The target is an S4 domain-containing protein from Neomegalonema.

Target sequence: MKRDGRGGAKSAPPEALAESSEESGGARRLDKWLFAARWFRTRAAAAEAVASGAVRRNGIRCVKPGQTLNPGDVLTIRRARDVALIRVLAFADRRGGAEQAQGLYQEIGSDHAEPDLASKDARA

Starting antibody Fv, numbered sequentially along each chain: VH: QVQLQQSRAELARPGASVKMSCKASGYTLTDNEDQWVKQRPGQALEWIGYILDEEGTTKNNQKFKDKATLTADKSSSTAYMQLSSLTSDDSAVYYCARLEYFNTYWGQGTTLTVSS VL: DIVLTQSPAILSVTPGDSVSLSCRASQSVFKFLHWYQQRSHESPRLLITYASNRASGIPSRFSGNGSGTDFTLNINSVETEDFGMYFCQQDFDDPDTFGGGTKLEIK

Co-folded model of the target and the binder:
């Protein structure tokens, strides 16, 4: 059975978010996801960062802001003062609060994460 | 597992051009990033640039912007590098490398010798 | 360009020894630091990516750590096939750059 999102025995990404992404169009776009996950302050900044080569998908530079993401994709996100390595877990139709945004991904940890920052990752 | 087969060794005269190839086999991905690297004997690797085969987007190290031209043919899974206006400084082994899911696959290298 | 300085230039060891190789970047590359092995007359082989992640098929005796400017490749219990050159590479900022290498040789 393909995951259709009913009665999940698993803690898979929220079915409603994944289903809305595919049927509403665009929610699985790289730029929209980056904005919804709060990696960039605006959708335009996310699109510009992608187009400039600041984002890699599965180790490969991705320059298409409209690139469709899949659950399990690994992103490398370079920003002005930091870099993040994360796995995509879920999608959202729009940008929500910080807790919802953190549910969209899992940080692929480094043993050298900053002590205070590491205590707040997708732990839990 | 992906395998990269590079074209045979080249012998060229100063001022000529050569075009090297790098053919991928073993499986296919929809979007690929191929990189090119130069290594002179006993020296460190030097990055030339990359090409994204789906978009055709390229970027070269500034040192190579007028030296190397990167192209790709996605239908044959082959990347190409053309080196122009050859000098003896261009004599080296040239590698292609394909980035993949937290790995990098390397071709066997193509030796270029530029001599009068 | 970001300069990567590797030390030592040559490391002479006996099989079974454990060693650490250093790579220092001229400015922060965060975790964008990768380690390669190149045996004589061979293509490079990726060992460690993003500072600490072993590439597929790499033995567990290889490990990496560090972030920012200071990085270490560790080889626990060196085996005879481990002798050769080791390079670090950064791909945080263009152009990508490589260190000058550390030669691991038999004592």
């Amino acid at each position: 059975m393909k995951r259709d999102g009913r009665g999940g025995a698993k803690s898979a990404p929220p079915e409603a978010l994944a289903e809305s992404s595919e049927e509403s169009g665009g929610a699985r776009r790289l730029d929209k996801w980056l904005f919804a996950a709060r990696w960039f302050r605006t959708r335009a900044a996310a699109a510009e960062a992608v187009a400039s080569g600041a984002v890699r998908r599965n180790g490969i530079r991705c320059v298409k802001p409209g690139q469709t993401l899949n659950p399990g994709d690994v992103l490398t996100i370079r920003r002005a003062r930091d870099v993040a390595l994360i796995r995509v877990l879920a999608f959202a139709d729009r940008r929500g609060g910080a807790e919802q945004a953190q549910g969209l991904y899992q940080e692929i940890g480094s043993d050298h994460a900053e002590p205070d920052l590491a205590s707040k990752d997708a732990r839990a | 597992q992906v395998q990269l087969q590079q074209s045979r060794a080249e012998l060229a005269r100063p001022g000529a051009s050569v075009k090297m190839s790098c053919k991928a086999s073993g499986y296919t991905l929809t979007d690929n990033e191929d990189q090119w690297v130069k290594q002179r004997p006993g020296q460190a690797l030097e990055w030339i640039g990359y090409i994204l085969d789906e978009e055709g987007t390229t970027k070269n190290n500034q040192k190579f912007k007028d030296k190397a031209t990167l192209t790709a043919d996605k239908s044959s899974s082959t990347a190409y590098m053309q080196l122009s206006s050859l000098t003896s400084d261009d004599s080296a082994v040239y590698y292609c490398a394909r980035l993949e899911y937290f790995n990098t696959y390397w071709g066997q290298g193509t030796t270029l010798t530029v001599s009068s | 360009d970001i300069v990567l300085t590797q030390s030592p230039a040559i490391l002479s060891v006996t099989p079974g020894d454990s060693v650490s190789l250093s790579c220092r970047a001229s400015q922060s590359v965060f975790k964008f630091l990768h380690w390669y092995q190149q045996r004589s007359h061979e293509s490079p082989r990726l060992l460690i990516t993003y500072a600490s992640n072993r590439a597929s098929g790499i033995p567990s005796r290889f490990s990496g750590n560090g972030s920012g400017t200071d990085f270490t490749l560790n080889i626990n219990s060196v085996e005879t096939e481990d002798f050769g050159m080791y390079f670090c590479q950064q791909d945080f900022d263009d152009p990508d750059t490589f260190g000058g290498g550390t030669k691991l040789e038999i004592k």

Every structure and every effect on binding here is a computational prediction, not a measurement.

## Variant 1: VH 32, 33 and 99

Introduced into this binder, VH N32→I, E33→S and L99→S are a predicted setback for binding. They remove an amide and an acid from CDR-H1 and a hydrophobic side chain from CDR-H3. Neither design can be placed reliably on the target, so contacts cannot explain the loss. The start remains the running best.

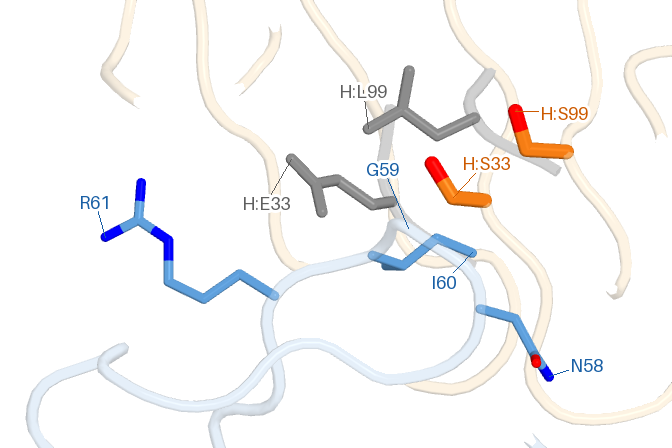
VH E33→S and L99→S, with old side chains gray, new ones orange, and target N58, G59, I60 and R61 blue. Here and below, any dashes link polar atoms that lie close in one sampled model; the text follows the consensus of the predictions, so the two can differ.

## Variant 2: VH 55, 57 and 101

Put simply, VH E55→D, T57→A and Y101→F are predicted to make this binder stick less tightly. They shorten an acid in CDR-H2 and remove a hydroxyl each from CDR-H2 and CDR-H3. With the binding mode still unresolved, the cause is unknown, and we keep the start.

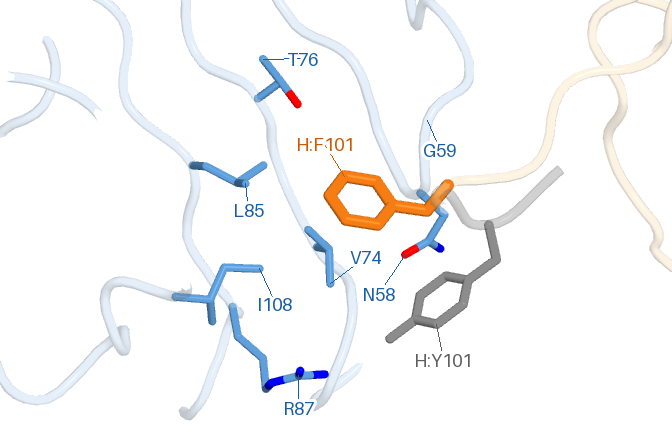
VH Y101→F near target N58, V74 and L85.

## Variant 3: VH 102, VL 32 and 53

The form with VH F102→N plus VL F32→L and N53→T is predicted to perform far better than the running best. A well-defined complex appears, with VL L32 in CDR-L1 resting against target V83, a natural hydrophobic pairing. The other two new residues make no consistent contact but could influence loop shape, so the leucine cannot take sole credit. All three substitutions carry forward.

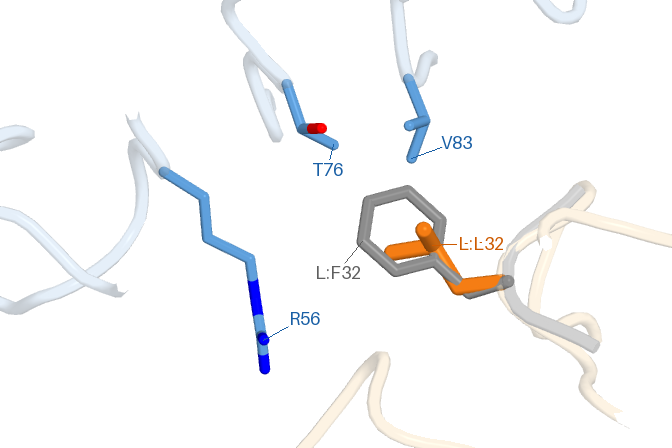
VL F32→L with target R56, T76 and V83.

## Variant 4: VH 33 and 35

If you make VH E33→A and Q35→E, predicted binding goes down sharply, and the binder loses its defined placement. In the running best, VH E33 lies against target I60 and R61, forming both a salt bridge to R61 and a hydrogen bond to its backbone. Alanine's side chain can form neither. An acid at VH 35, where glutamine only grazes target R61, apparently cannot stand in.

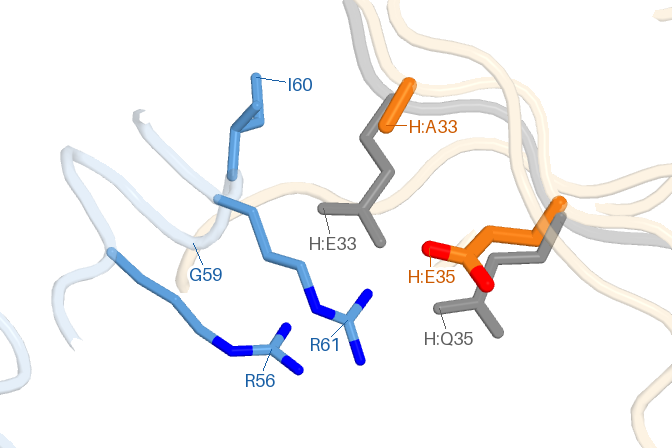
VH E33→A and Q35→E laid onto the earlier pose, near target I60 and R61.

## Variant 5: VH 54, 55 and 101

Introduce VH E54→A, E55→D and Y101→F and you get essentially no shift in predicted binding. The two CDR-H2 positions let go of target K64, and VH E33 of target I60, suggesting that these contacts are dispensable. VH F101 keeps the backbone hydrogen bond to target N58 and the packing against N58 and V74, none of which needs tyrosine's hydroxyl. The running best stays.

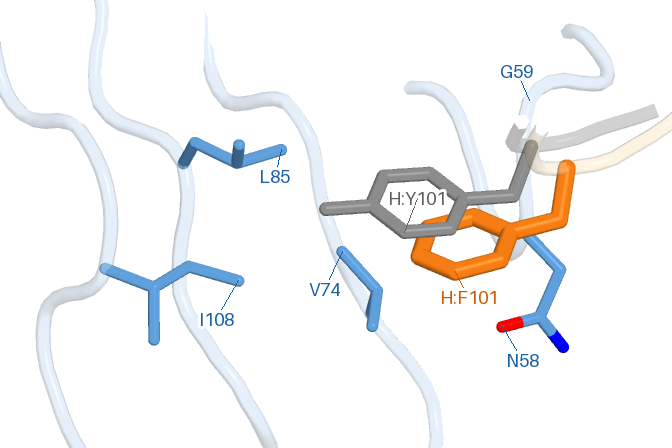
VH Y101→F beside target N58, G59 and V74.

## Variant 6: VH 101 and VL 32

Together, VH Y101→V and VL L32→I are a large setback for modelled binding. The valine still meets target N58 but loses the backbone hydrogen bond and the reach to V74. The isoleucine keeps target V83, while VL Y50 trades that residue for a hydrogen bond to target T76. Both new side chains branch close to the backbone and may fit their loops poorly, though their effects cannot be separated.

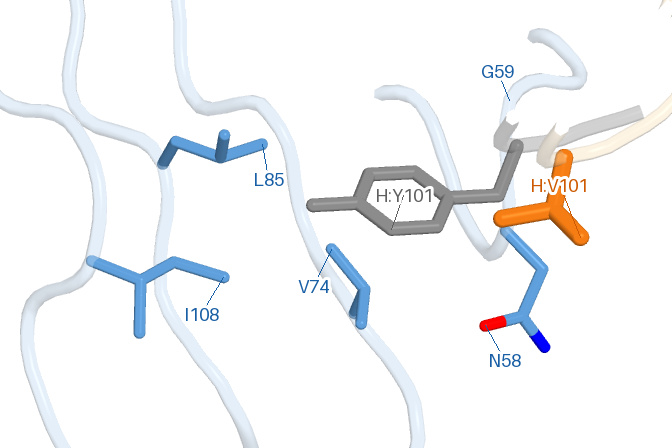
VH Y101→V with target N58, V74 and L85.

## Variant 7: VH 33, VL 30 and 32

VH E33→V with VL F30→L and L32→T is expected to make the binder stick far less tightly, and no reliable complex remains. Valine cannot reproduce the bonds from VH E33 to target R61. In CDR-L1, the ring covering target R81, D82, V83 and D111 is gone, and the leucine against V83 becomes smaller and more polar. Any of these losses could contribute.

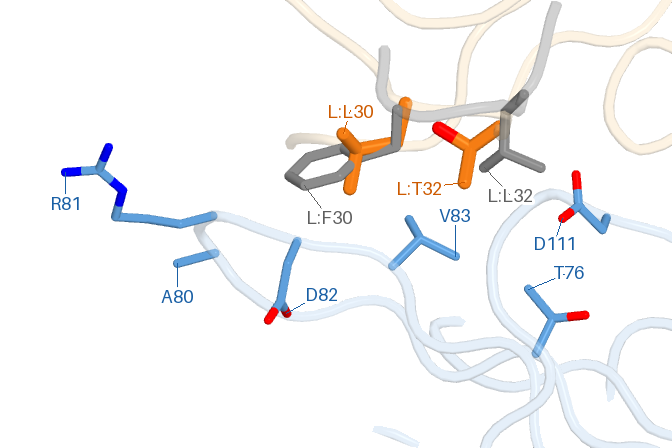
VL F30→L and L32→T near target R81, D82, V83 and D111.

## Variant 8: VH 32 and 100, VL 32

Against the target, the form with VH N32→F, VH E100→Q and VL L32→Y is computed to perform worse than the running best. The VH positions touch only lightly before and after. VL Y32 adds packing with target R78 and hydrogen bonds to the R79 and D82 backbones, and VL D91 also engages R78. However, the binder moves: VL F30 loses target D82 and V83, and VL Y50 loses target L85. The new polar bonds may not repay that displaced packing.

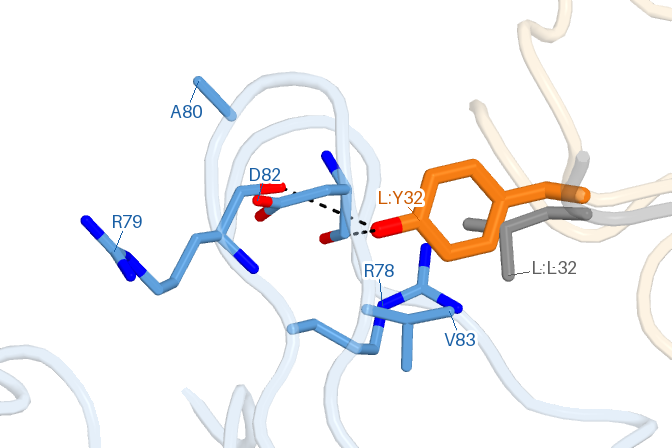
VL L32→Y near target R78, R79, D82 and V83, with the old binder laid onto the new pose.

## Variant 9: VL 91 and 96

If you make VL D91→N and D96→E in CDR-L3, predicted binding goes up greatly. Beforehand, VL D91 pairs with target R56 and VL D96 with target R61. Afterwards, VL E96 forms salt bridges to both arginines, while neutral VL N91 rests against R56. Glutamate's extra methylene probably supplies the reach, and removing a nearby acid may ease repulsion within the loop. Both substitutions join the running best.

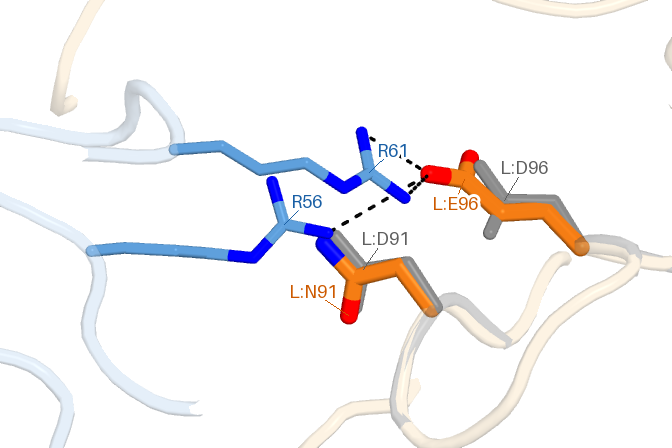
VL D91→N and D96→E with target R56 and R61, the old binder overlaid on the new pose.

## Variant 10: VH 30, 55 and 104

Introduce VH T30→P, E55→D and T104→I and you get no clear shift in computed binding. VH 30 and 104 lack a stable target partner in either form. The shorter VH D55 leaves target K64, but neighbouring VH E54 gains a salt bridge to it, perhaps compensating. VH L52 also loses target R61. None of these substitutions is kept.

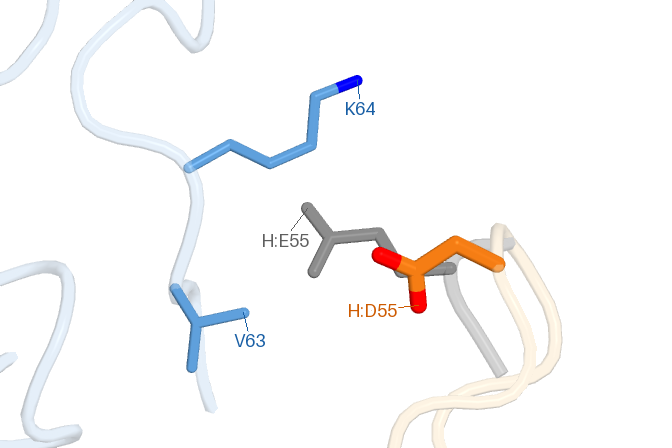
VH E55→D beside target V63 and K64.

## Variant 11: VH 99 and 101

Introduced into CDR-H3, VH L99→I and Y101→K are a neutral change for predicted binding. The isoleucine settles against target G59 and I60. The lysine gives up target V74 and the backbone bond to N58 but pairs with D73. As the binder shifts, VH N102 takes over the backbone bond and VH D31 forms a salt bridge with target R57. These replacements may explain the tie, which leaves the running best unchanged.

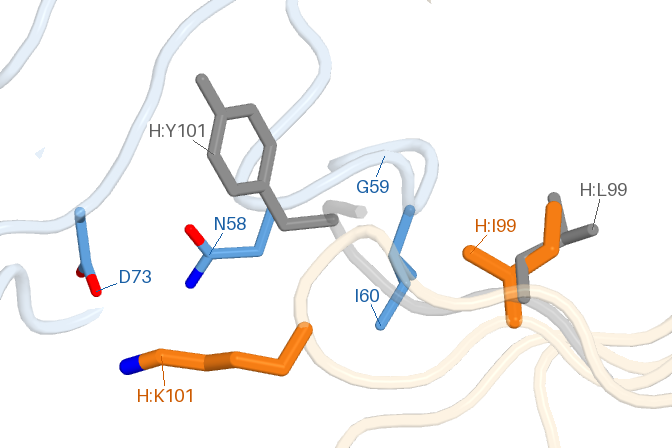
VH L99→I and Y101→K near target N58, G59, I60 and D73, the old binder overlaid on the new pose.

## Variant 12: VH 35 and VL 50

Put simply, VH Q35→Y and VL Y50→I loosen the binder's predicted grip. In CDR-L2, isoleucine retains target L85 but misses G109, which the broader ring reaches. VH Y35 finds no lasting partner, and VH Y101 loses its backbone bond to target N58. A new salt bridge from VH E55 to target K64 seems insufficient to offset this.

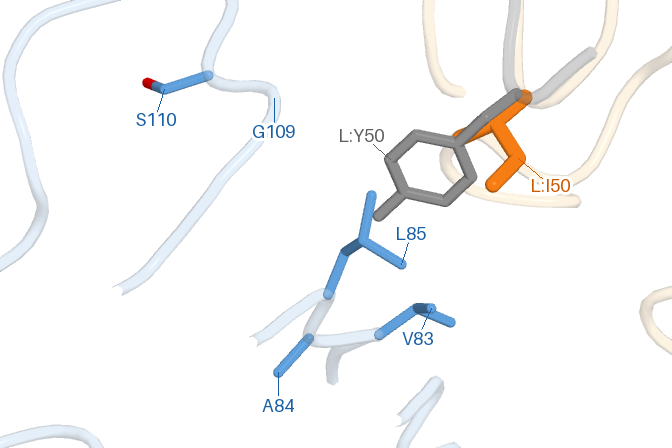
VL Y50→I with target V83, L85 and G109.

## Variant 13: VH 29, VL 30 and 92

The form with VH L29→I plus VL F30→G and F92→E is modelled as far worse than the running best. VH 29 has no regular contact either way. Glycine erases all the packing of VL F30 across target R81 to V83 and D111 to A113. VL E92 keeps target V83 but loses R78 despite its complementary charge, and the binder shifts. Removing two aromatic surfaces is the likeliest cause.

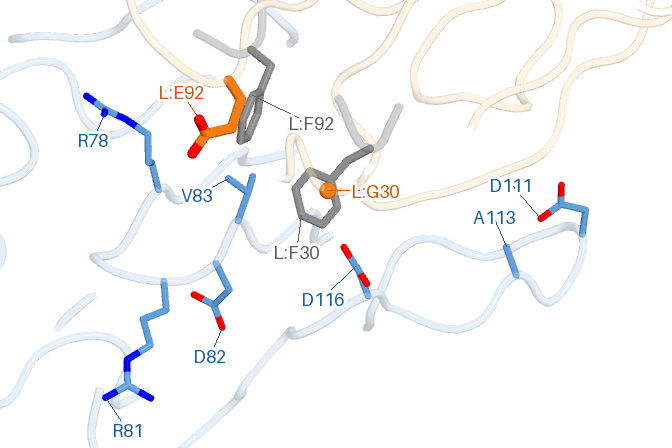
VL F30→G and F92→E near target R78, R81, V83 and D111.

## Variant 14: VH 30 and 101, VL 92

If you make VH T30→P, VH Y101→K and VL F92→Y, predicted binding stays put, as does the running best. VL Y92 preserves the backbone hydrogen bond to target R78 and the packing against R78 and V83, consistent with the ring being what counts. The proline makes no stable contact. With lysine at VH 101, the binder again shifts so that VH N102 bonds to target N58 and VH D31 to target R57.

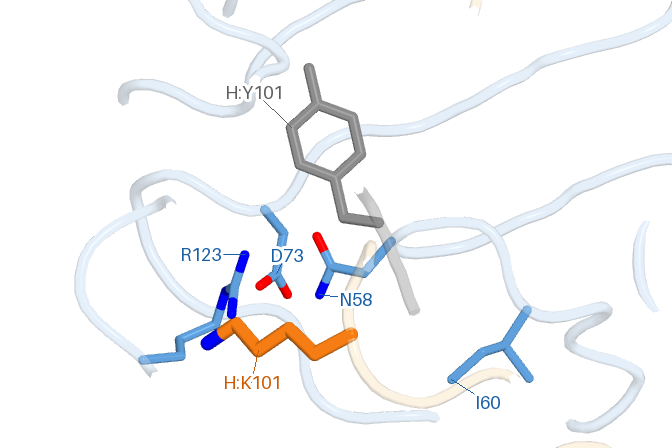
VH Y101→K near target N58, I60 and D73, with the old binder laid onto the new pose.

## Variant 15: VH 29 and 50, VL 96

Introduce VH L29→Q, VH Y50→H and VL E96→S and you get a decline in predicted binding. The glutamine just brushes target I60, and the histidine keeps tyrosine's contact with target R61. Short, uncharged serine loses both arginine salt bridges, and VL N91 leaves target R56 as the binder moves. That probably outweighs the new contacts from VH E55 to target V63 and K64.

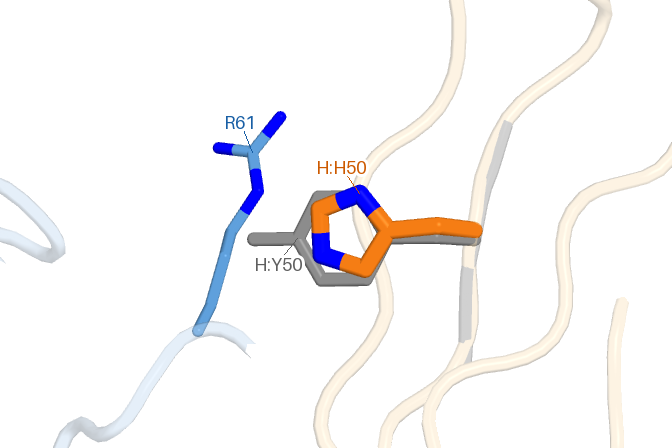
VH Y50→H beside target R61, the old binder overlaid on the new pose.

## Variant 16: VH 99 and 100, VL 96

In this binder, VH L99→T, VH E100→S and VL E96→D are a computed setback for binding. The threonine meets target G59 and the serine skims target I60. VH Y101 loses target V74 and its backbone bond to N58, while VH N102 and D31 engage as in the neutral variants 11 and 14. Suspicion therefore falls on the shorter VL D96, which reaches target R61 but not R56, although the VH substitutions may contribute.

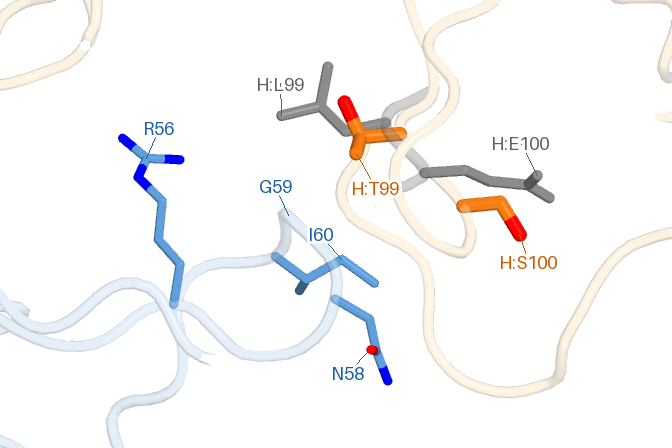
VH L99→T and E100→S with target R56, N58, G59 and I60.

## What this target wants

The best design overall is variant 9, predicted to bind far better than the start. It carries VH F102→N and VL F32→L, N53→T, D91→N and D96→E.

Final sequence: VH: QVQLQQSRAELARPGASVKMSCKASGYTLTDNEDQWVKQRPGQALEWIGYILDEEGTTKNNQKFKDKATLTADKSSSTAYMQLSSLTSDDSAVYYCARLEYNNTYWGQGTTLTVSS VL: DIVLTQSPAILSVTPGDSVSLSCRASQSVFKLLHWYQQRSHESPRLLITYASTRASGIPSRFSGNGSGTDFTLNINSVETEDFGMYFCQQNFDDPETFGGGTKLEIK

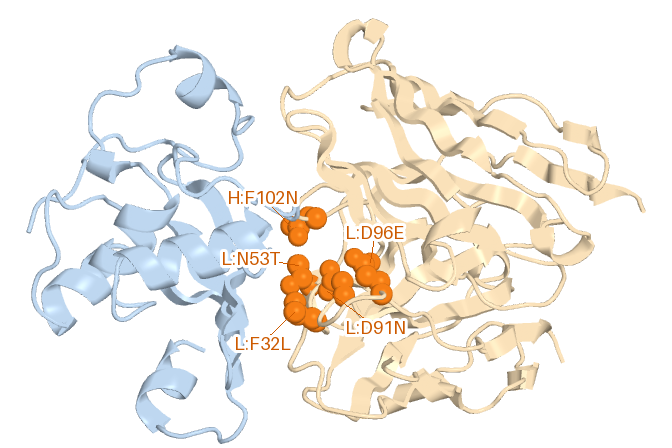
The final complex, with the target pale blue, the binder pale orange and side chains that differ from the start as orange spheres.

The predictions favor well-placed acids facing the target's arginines: glutamate at VH 33 for R61, glutamate at VL 96 to span R56 and R61, and aspartates at VL 93 and 94 for R78 and R61 respectively. Neutral VL N91 accompanies them, while VH Y50 and L52 lie against target R61.

They also favor hydrophobic cover around target V83, with aromatic rings at VL 30 and 92, leucine at VL 32, and tyrosine at VL 50 over target L85. CDR-H3 does best with a backbone hydrogen bond to target N58, made by an aromatic residue at VH 101 or by VH N102 when VH 101 is lysine.

Because substitutions come in groups, these preferences are inferences. They argue against shortening or neutralizing the two key glutamates, stripping the VL rings, or placing a bulky aromatic at VL 32. Contacts with target K64 appear optional, and gaining them does not rescue predicted binding when central contacts are lost.